Designing a minibinder against BetI

The surface this binder covers on BetI, an HTH-type transcriptional regulator from Actinomycetes, is built from helices and the loops between them. It mixes leucine, methionine and tryptophan side chains with polar and charged ones.

Target sequence: MEEAWALLVERGLADLSLSELGRRLDTSAGHLSYYFGSKSGLLLELLRWSEGELAEQRALLLESDGSAEERLHSLCMLNFPRAAGDPRWLLWVELWPRVMHEPALREAQLEFDAAWRADIARILGELTDEVETLTQRVVALMEGLSVALLTGDSTLTVEQAWRHVKALLPATDQDTQRNT

Starting binder, 63 residues with three helices: GYTIAELKKMLQEKLKEVFAIKEKHPNDESYPLGPASEVKKILDEAKELAKELKKAKREKKAQ

The predicted pose of the binder on its target:
Amino acid sequence: MEEAWALLVERGLADLSLSELGRRLDTSAGHLSYYFGSKSGLLLELLRWSEGELAEQRALLLESDGSAEERLHSLCMLNFPRAAGDPRWLLWVELWPRVMHEPALREAQLEFDAAWRADIARILGELTDEVETLTQRVVALMEGLSVALLTGDSTLTVEQAWRHVKALLPATDQDTQRNT
Amino acid sequence: GYTIAELKKMLQEKLKEVFAIKEKHPNDESYPLGPASEVKKILDEAKELAKELKKAKREKKAQ
């Protein structure tokens, strides 16, 4: 999967082909077609691989010595599209129209969304007793900001998006912004 | 060996390196979360630190 991901990054989504990947892996497009079924099947497996790598990085963040705010900031940076050419977000855009009609795609989406929510909730549980409510707000805001970043809201940067998420958090001892 | 606290701090420093590289490469074109081979090497080191951290936690619990 790393080689297929590297090819996606090099060629872009439109130019990614089973033939090119077969050439890179010293195998035939026919063998790859047997395993993936189609270019769309390849794209789904690339997305699963990418989400697995993100899950590992979230696990590292959860174990690290950062504050809850610092770890949530890094987790947001993992989630947000970095630019219009972000390969993970391009895969989601390609697959989203089909999620509502294909149970396997819907199940994968629900699985990934639940994993993201659980890790966010674990961090937010360090900041509030109202974990479920804050998690719902944070996740919803991250999703909306990601759409705005992806679709080219020229007034929104990734750092501004983080500041919006940060504004939902209760004051921390380090900030001393605690109301009396 | 390193203590649990030292391992957590070392892990944090590796992750800071990863995110610093990602900030310099905002187009994210060569790896899912930081496309340079440098990012992959640092993440592999972070994974090894996480394994050592799990081992240290198990050894402390077994006392």

Every structure and effect on binding here is a computed estimate, and nothing has been measured. Each variant is made from, and compared with, the current lead, which is initially the starting binder. Mutations are always in the binder.

Problem. What does F19S, in helix 1, do?

Solution. It is predicted to be neutral, and the lead stands. F19 lies against target L61, S74, M77 and L78, whereas serine makes no lasting contact. Binder L33 shifts from target L54 toward W5, W49 and S50, which may compensate for the lost ring.

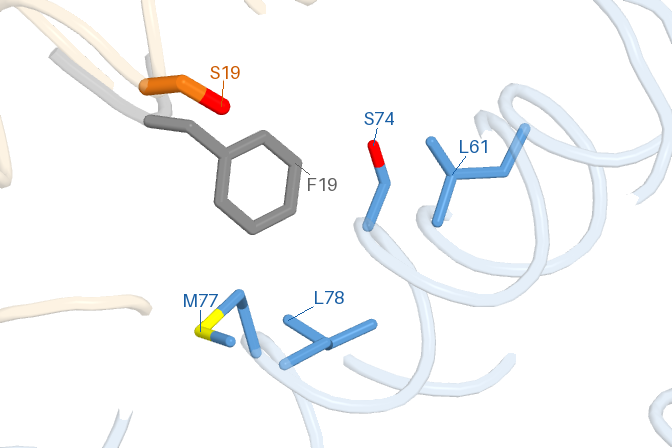
F19S beside target L61, S74, M77 and L78, with the old side chain gray, the new one orange and target residues blue. Throughout, dashed lines are the polar contacts of just the one model drawn; the discussion ignores those that don't recur across predictions.

Problem. How does L15Y, one helical turn earlier, fare?

Solution. It is predicted to bind far worse and is dropped. L15 rests on target L60 and L61; with tyrosine, the binder has no reliable placement. The larger ring probably does not fit against these leucines.

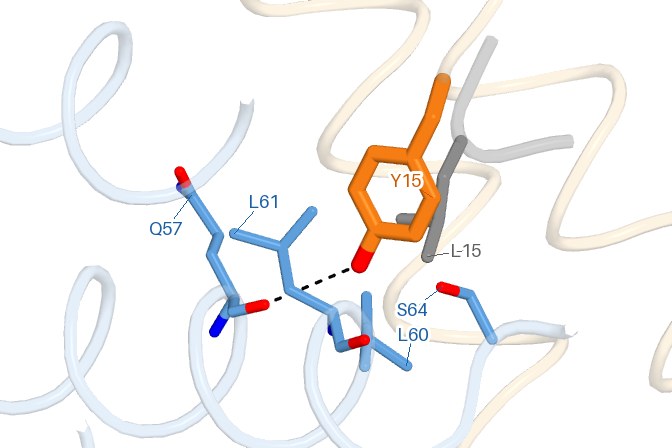
L15Y with target Q57, L60, L61 and S64.

Problem. What follows from K40I in helix 3?

Solution. The predicted effect is strongly negative, so lysine stays. K40 only grazes target E2, yet the variant has no dependable binding geometry. So slight a contact does not explain the result, though this position may prefer a polar side chain.

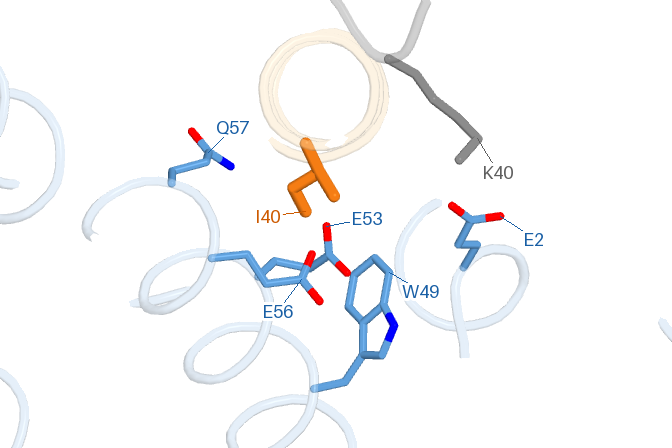
K40I laid onto the lead's pose, near target E2, W49, E53, E56 and Q57.

Problem. What happens with F19L?

Solution. It is predicted to be highly deleterious and is discarded. Leucine keeps the hydrophobic character that suits target L61, M77 and L78, but the complex becomes uncertain. Since serine is tolerated, lost bulk cannot be the whole reason, and the contacts offer no other.

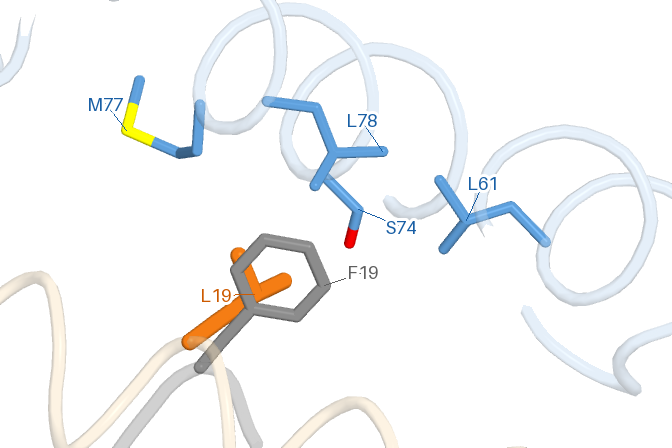
F19L with target L61, S74, M77 and L78.

Problem. What about P32W+K40Y, in helices 2 and 3?

Solution. The pair is predicted to bind much worse, and neither is kept. P32 nestles against target W5 and W49, while K40 brushes target E2. With both aromatic, no clear pose emerges. Crowding is plausible, but either mutation could be responsible.

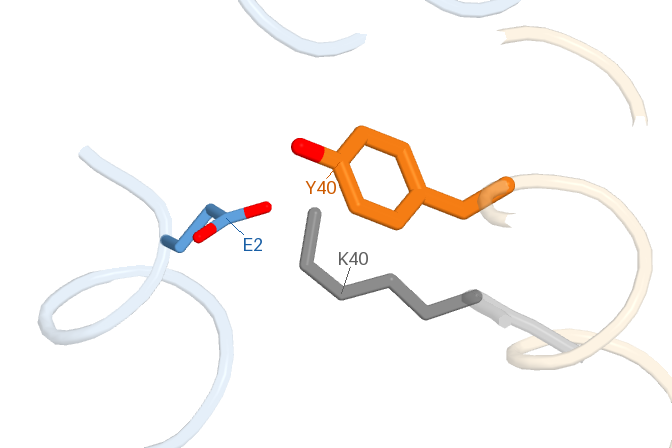
K40Y laid onto the lead's pose, beside target E2.

Problem. How does L11M+L15K+E29D+L43Y compare?

Solution. Its predicted effect is strongly negative, and the lead holds. L11 normally meets target L60, E63 and S64, L15 meets target L60 and L61, and L43 meets target Q57; E29 hardly reaches the target. The variant cannot be placed confidently. Lysine against the leucines is a likely liability, though it is not tested alone.

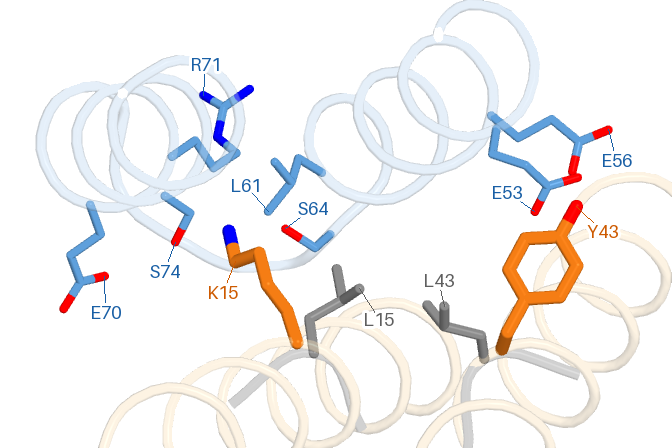
L43Y and L15K laid onto the lead's pose, with target E53, E56, L61, S64, E70, R71 and S74.

Problem. What does E29L, in helix 2, do?

Solution. It is predicted to bind better and becomes the current lead. The glutamate only skims target V9. L29 sits against target R82 and P87, and its backbone hydrogen-bonds to target W5; binder P32 also reaches target S50. A proline ring and an arginine's carbon stem offer nonpolar surface, which presumably suits leucine.

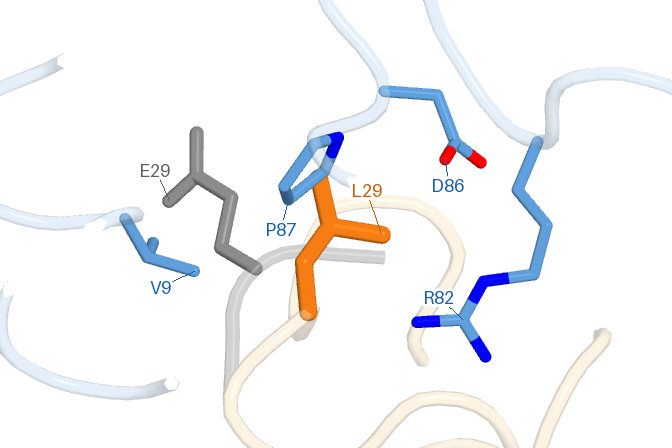
E29L with target V9, R82, D86 and P87.

Problem. How does Q12D+F19I, both in helix 1, turn out?

Solution. It is predicted to be highly deleterious and is set aside. Q12 lies on target D65 and F19 on the patch around target M77, but the variant finds no convincing pose. Aspartate might repel D65, and isoleucine might fit the patch poorly; these effects cannot be separated.

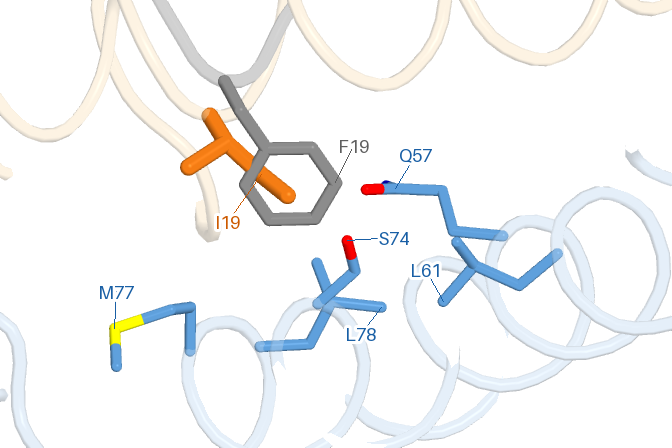
F19I with target Q57, L61, S74, M77 and L78.

Problem. Does K22R, near the end of helix 1, make a difference?

Solution. The predicted effect is positive, and this is the new lead. Lysine makes only glancing contact with target M77, L78 and R82. Arginine hydrogen-bonds to the backbone of M77 and lies against R82. Its flat guanidinium group can donate hydrogen bonds and stack on another arginine, apparently outweighing the like charges.

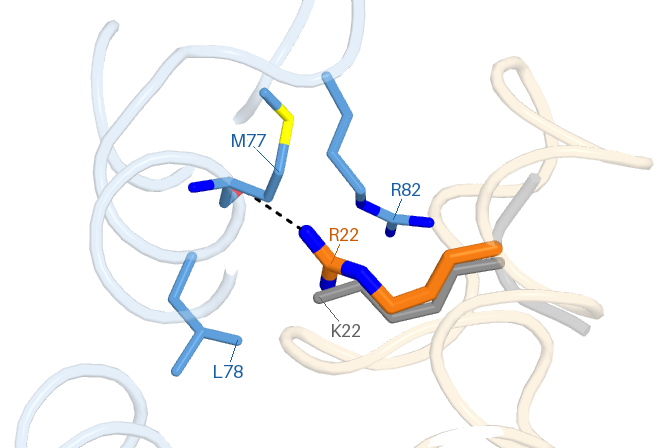
K22R with target M77, L78 and R82.

Problem. What comes of Q12I?

Solution. It is predicted to bind far worse, so glutamine remains. Isoleucine keeps the contact with target D65 and adds target S64, so touching more is no guarantee. A side chain unable to hydrogen-bond is probably a poor partner for this polar loop.

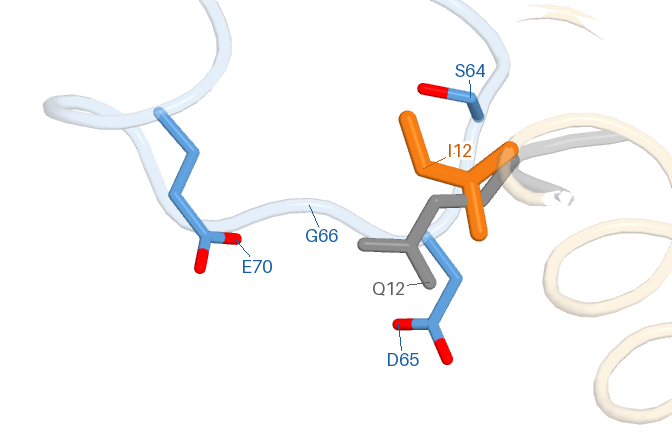
Q12I with target S64, D65, G66 and E70.

Problem. What does A50F+K54M do in helix 3?

Solution. The pair is predicted to be beneficial, and both are carried forward. A50 scarcely reaches target L60, and K54 has no stable partner. F50 spreads over target A59, L60 and E63, while M54 leans on that same glutamate. Covering more nonpolar surface probably helps, though neither mutation can take sole credit.

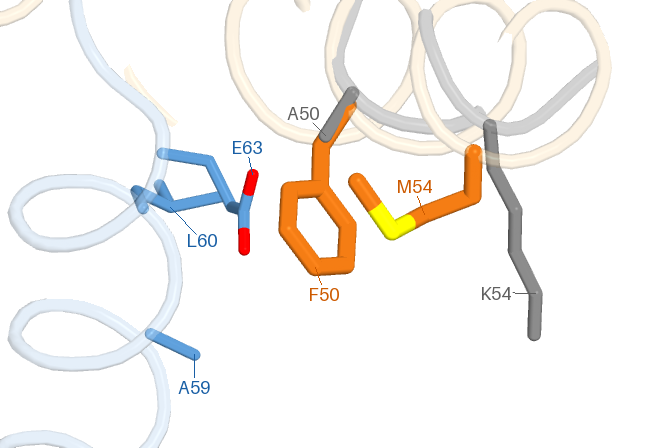
A50F and K54M with target A59, L60 and E63.

Problem. How does R22F fare?

Solution. The predicted effect is strongly negative, and arginine is retained. Phenylalanine removes the like charge beside target R82 but cannot hydrogen-bond to the backbone of target M77, and the binder's placement becomes doubtful. This position seems to need a long, polar side chain.

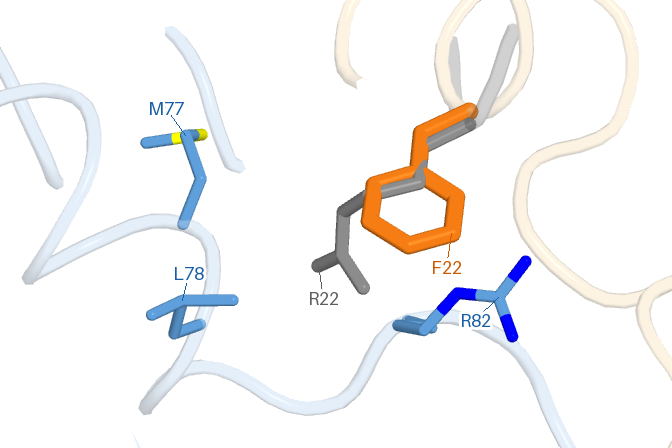
R22F laid onto the lead's pose, with target M77, L78 and R82.

Problem. What is the effect of L29E+Y31R in helix 2?

Solution. It is predicted to bind much worse and is dropped. R31 trades tyrosine's hydrogen bond to target E53 for salt bridges with target E2 and E53. However, E29 gives up target R82, binder R22 leaves target M77 and R82 for Q57, and binder K40 loses a salt bridge to target E2. Undoing E29L plausibly contributes, and the new salt bridges do not appear to make up the loss.

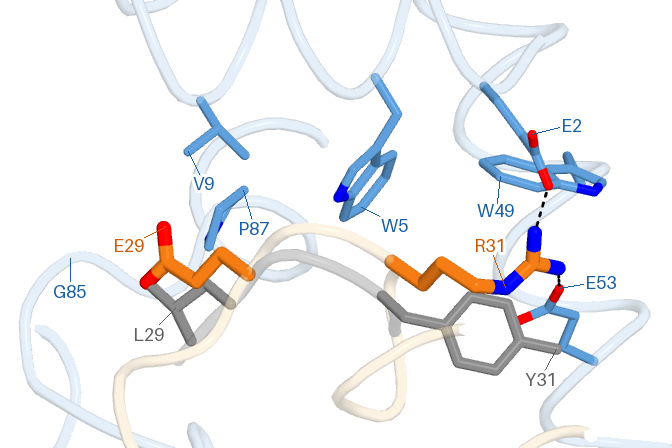
L29E and Y31R with target E2, W5, V9, W49, E53 and P87.

Problem. What about Q12K+L33F+P35N+L43A?

Solution. The set is predicted to be highly deleterious, leaving the lead unchanged. K12 gains a hydrogen bond to the backbone of target D65 and a salt bridge with target E70. But F33 loses leucine's contact with target L54, N35 and A43 give up faint contacts, and binder L29 slips off target R82. Looser packing around helix 2 may outweigh the polar gains.

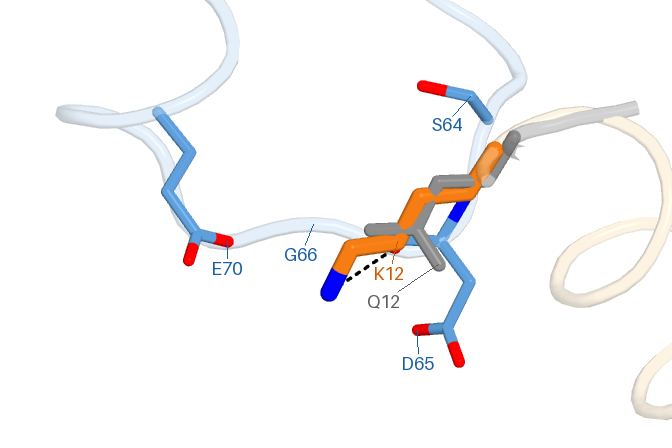
Q12K with target S64, D65, G66 and E70.

Problem. What does P32Y do?

Solution. It is predicted to bind about as well as the lead and is not adopted. Proline sits on target W5, W49 and S50; tyrosine instead lies against target R82 and hydrogen-bonds to it. Binder R22 switches from target M77 and R82 to Q57, and binder F19 loses target L61. Gains and losses seem to cancel.

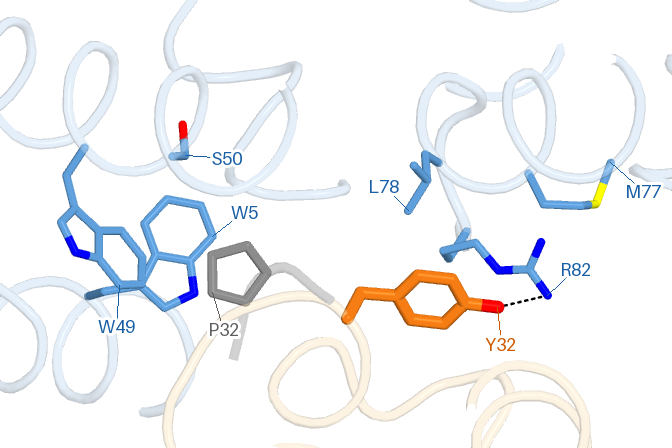
P32Y with target W5, W49, S50, M77, L78 and R82.

Problem. How does L15I+P32Y+K40D+E52I compare?

Solution. It is predicted to bind better and takes over as the current lead. Y32 now covers target M77, L78 and R82, hydrogen-bonding to R82 and, through its backbone, to target Q57. I15 still rests on target L60 and L61. D40 gives up the salt bridge with target E2, and position 52 stays clear of the target. Elsewhere, binder Q12 gains hydrogen bonds to target S64 and the backbone of G66, and binder R22 bonds to target Q57 instead of M77. Since P32Y alone is predicted to be neutral, the gain presumably needs at least one accompanying mutation.

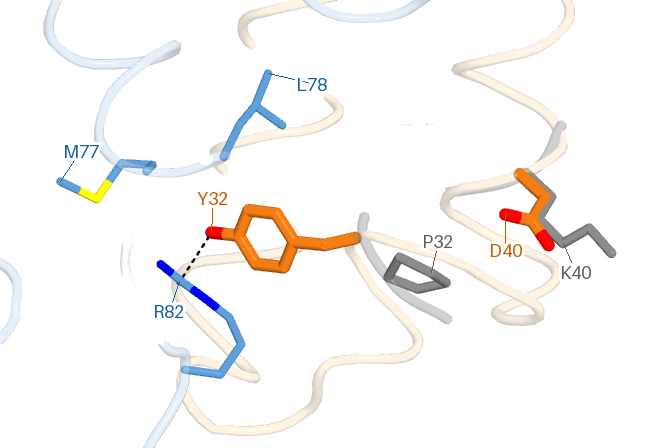
P32Y and K40D with target M77, L78 and R82, the old binder laid onto the new pose.

Problem. What follows from L11K+Q12F+L33Q+F50L?

Solution. The predicted effect is strongly negative, and none is kept. L11 and F50 both cover target L60 and E63, L33 meets target W5, S50 and L54, and Q12 bonds to the target's S64 loop. The variant has no trustworthy pose. It makes two hydrophobic contacts polar, shrinks a ring and removes a hydrogen-bonding amide, any of which could matter.

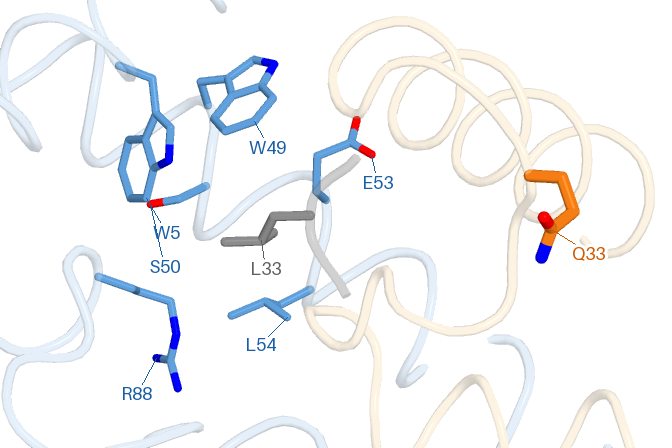
L33Q laid onto the lead's pose, with target W5, W49, S50, E53, L54 and R88.

Problem. What does Y32M do?

Solution. It is predicted to bind far worse, so tyrosine stays. Methionine touches only target L54, abandoning target Q57, M77, L78 and R82. Binder Q12 also loses its hydrogen bonds, and binder F19 leaves target L78. Tyrosine's ring and hydroxyl appear to hold this arrangement together.

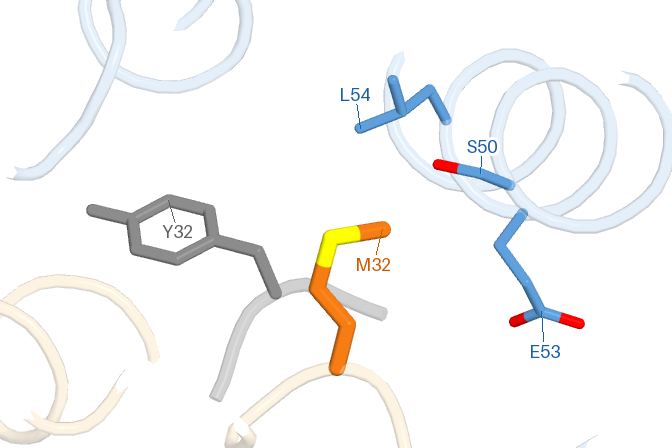
Y32M with target S50, E53 and L54, the old binder laid onto the new pose.

The best design overall carries L15I+K22R+E29L+P32Y+K40D+A50F+E52I+K54M. It is predicted to bind far better than the starting binder, with a confidently modelled interface.

Final sequence: GYTIAELKKMLQEKIKEVFAIREKHPNDLSYYLGPASEVDKILDEAKELFKILMKAKREKKAQ

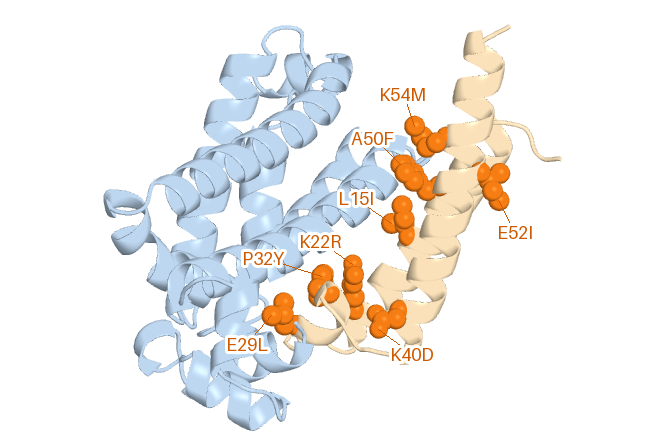
The final complex, with the target pale blue, the binder pale orange and side chains that differ from the start as orange spheres.

What does this target want from a binder? The predictions favor hydrophobic cover for target L60 and L61: leucine at binder position 11, leucine or isoleucine at 15, and F50 together with M54 on the neighboring A59 and E63. Around target M77, L78 and R82, they favor binder F19, although serine is tolerated in the starting design, and Y32 alongside its companion mutations. Binder L29 and L33 supply nonpolar contacts near target W5, P87 and L54.

The favored polar partners are binder Q12 for the target's S64 to G66 loop and binder R22 for target Q57. Binder K47 and K57 form modelled salt bridges with target E56 and E63, though neither is varied.

The predictions argue against tyrosine at binder position 15, leucine at 19, isoleucine at 12 or 40, phenylalanine at 22 and methionine at 32. They also caution against adding salt bridges at the expense of hydrophobic packing.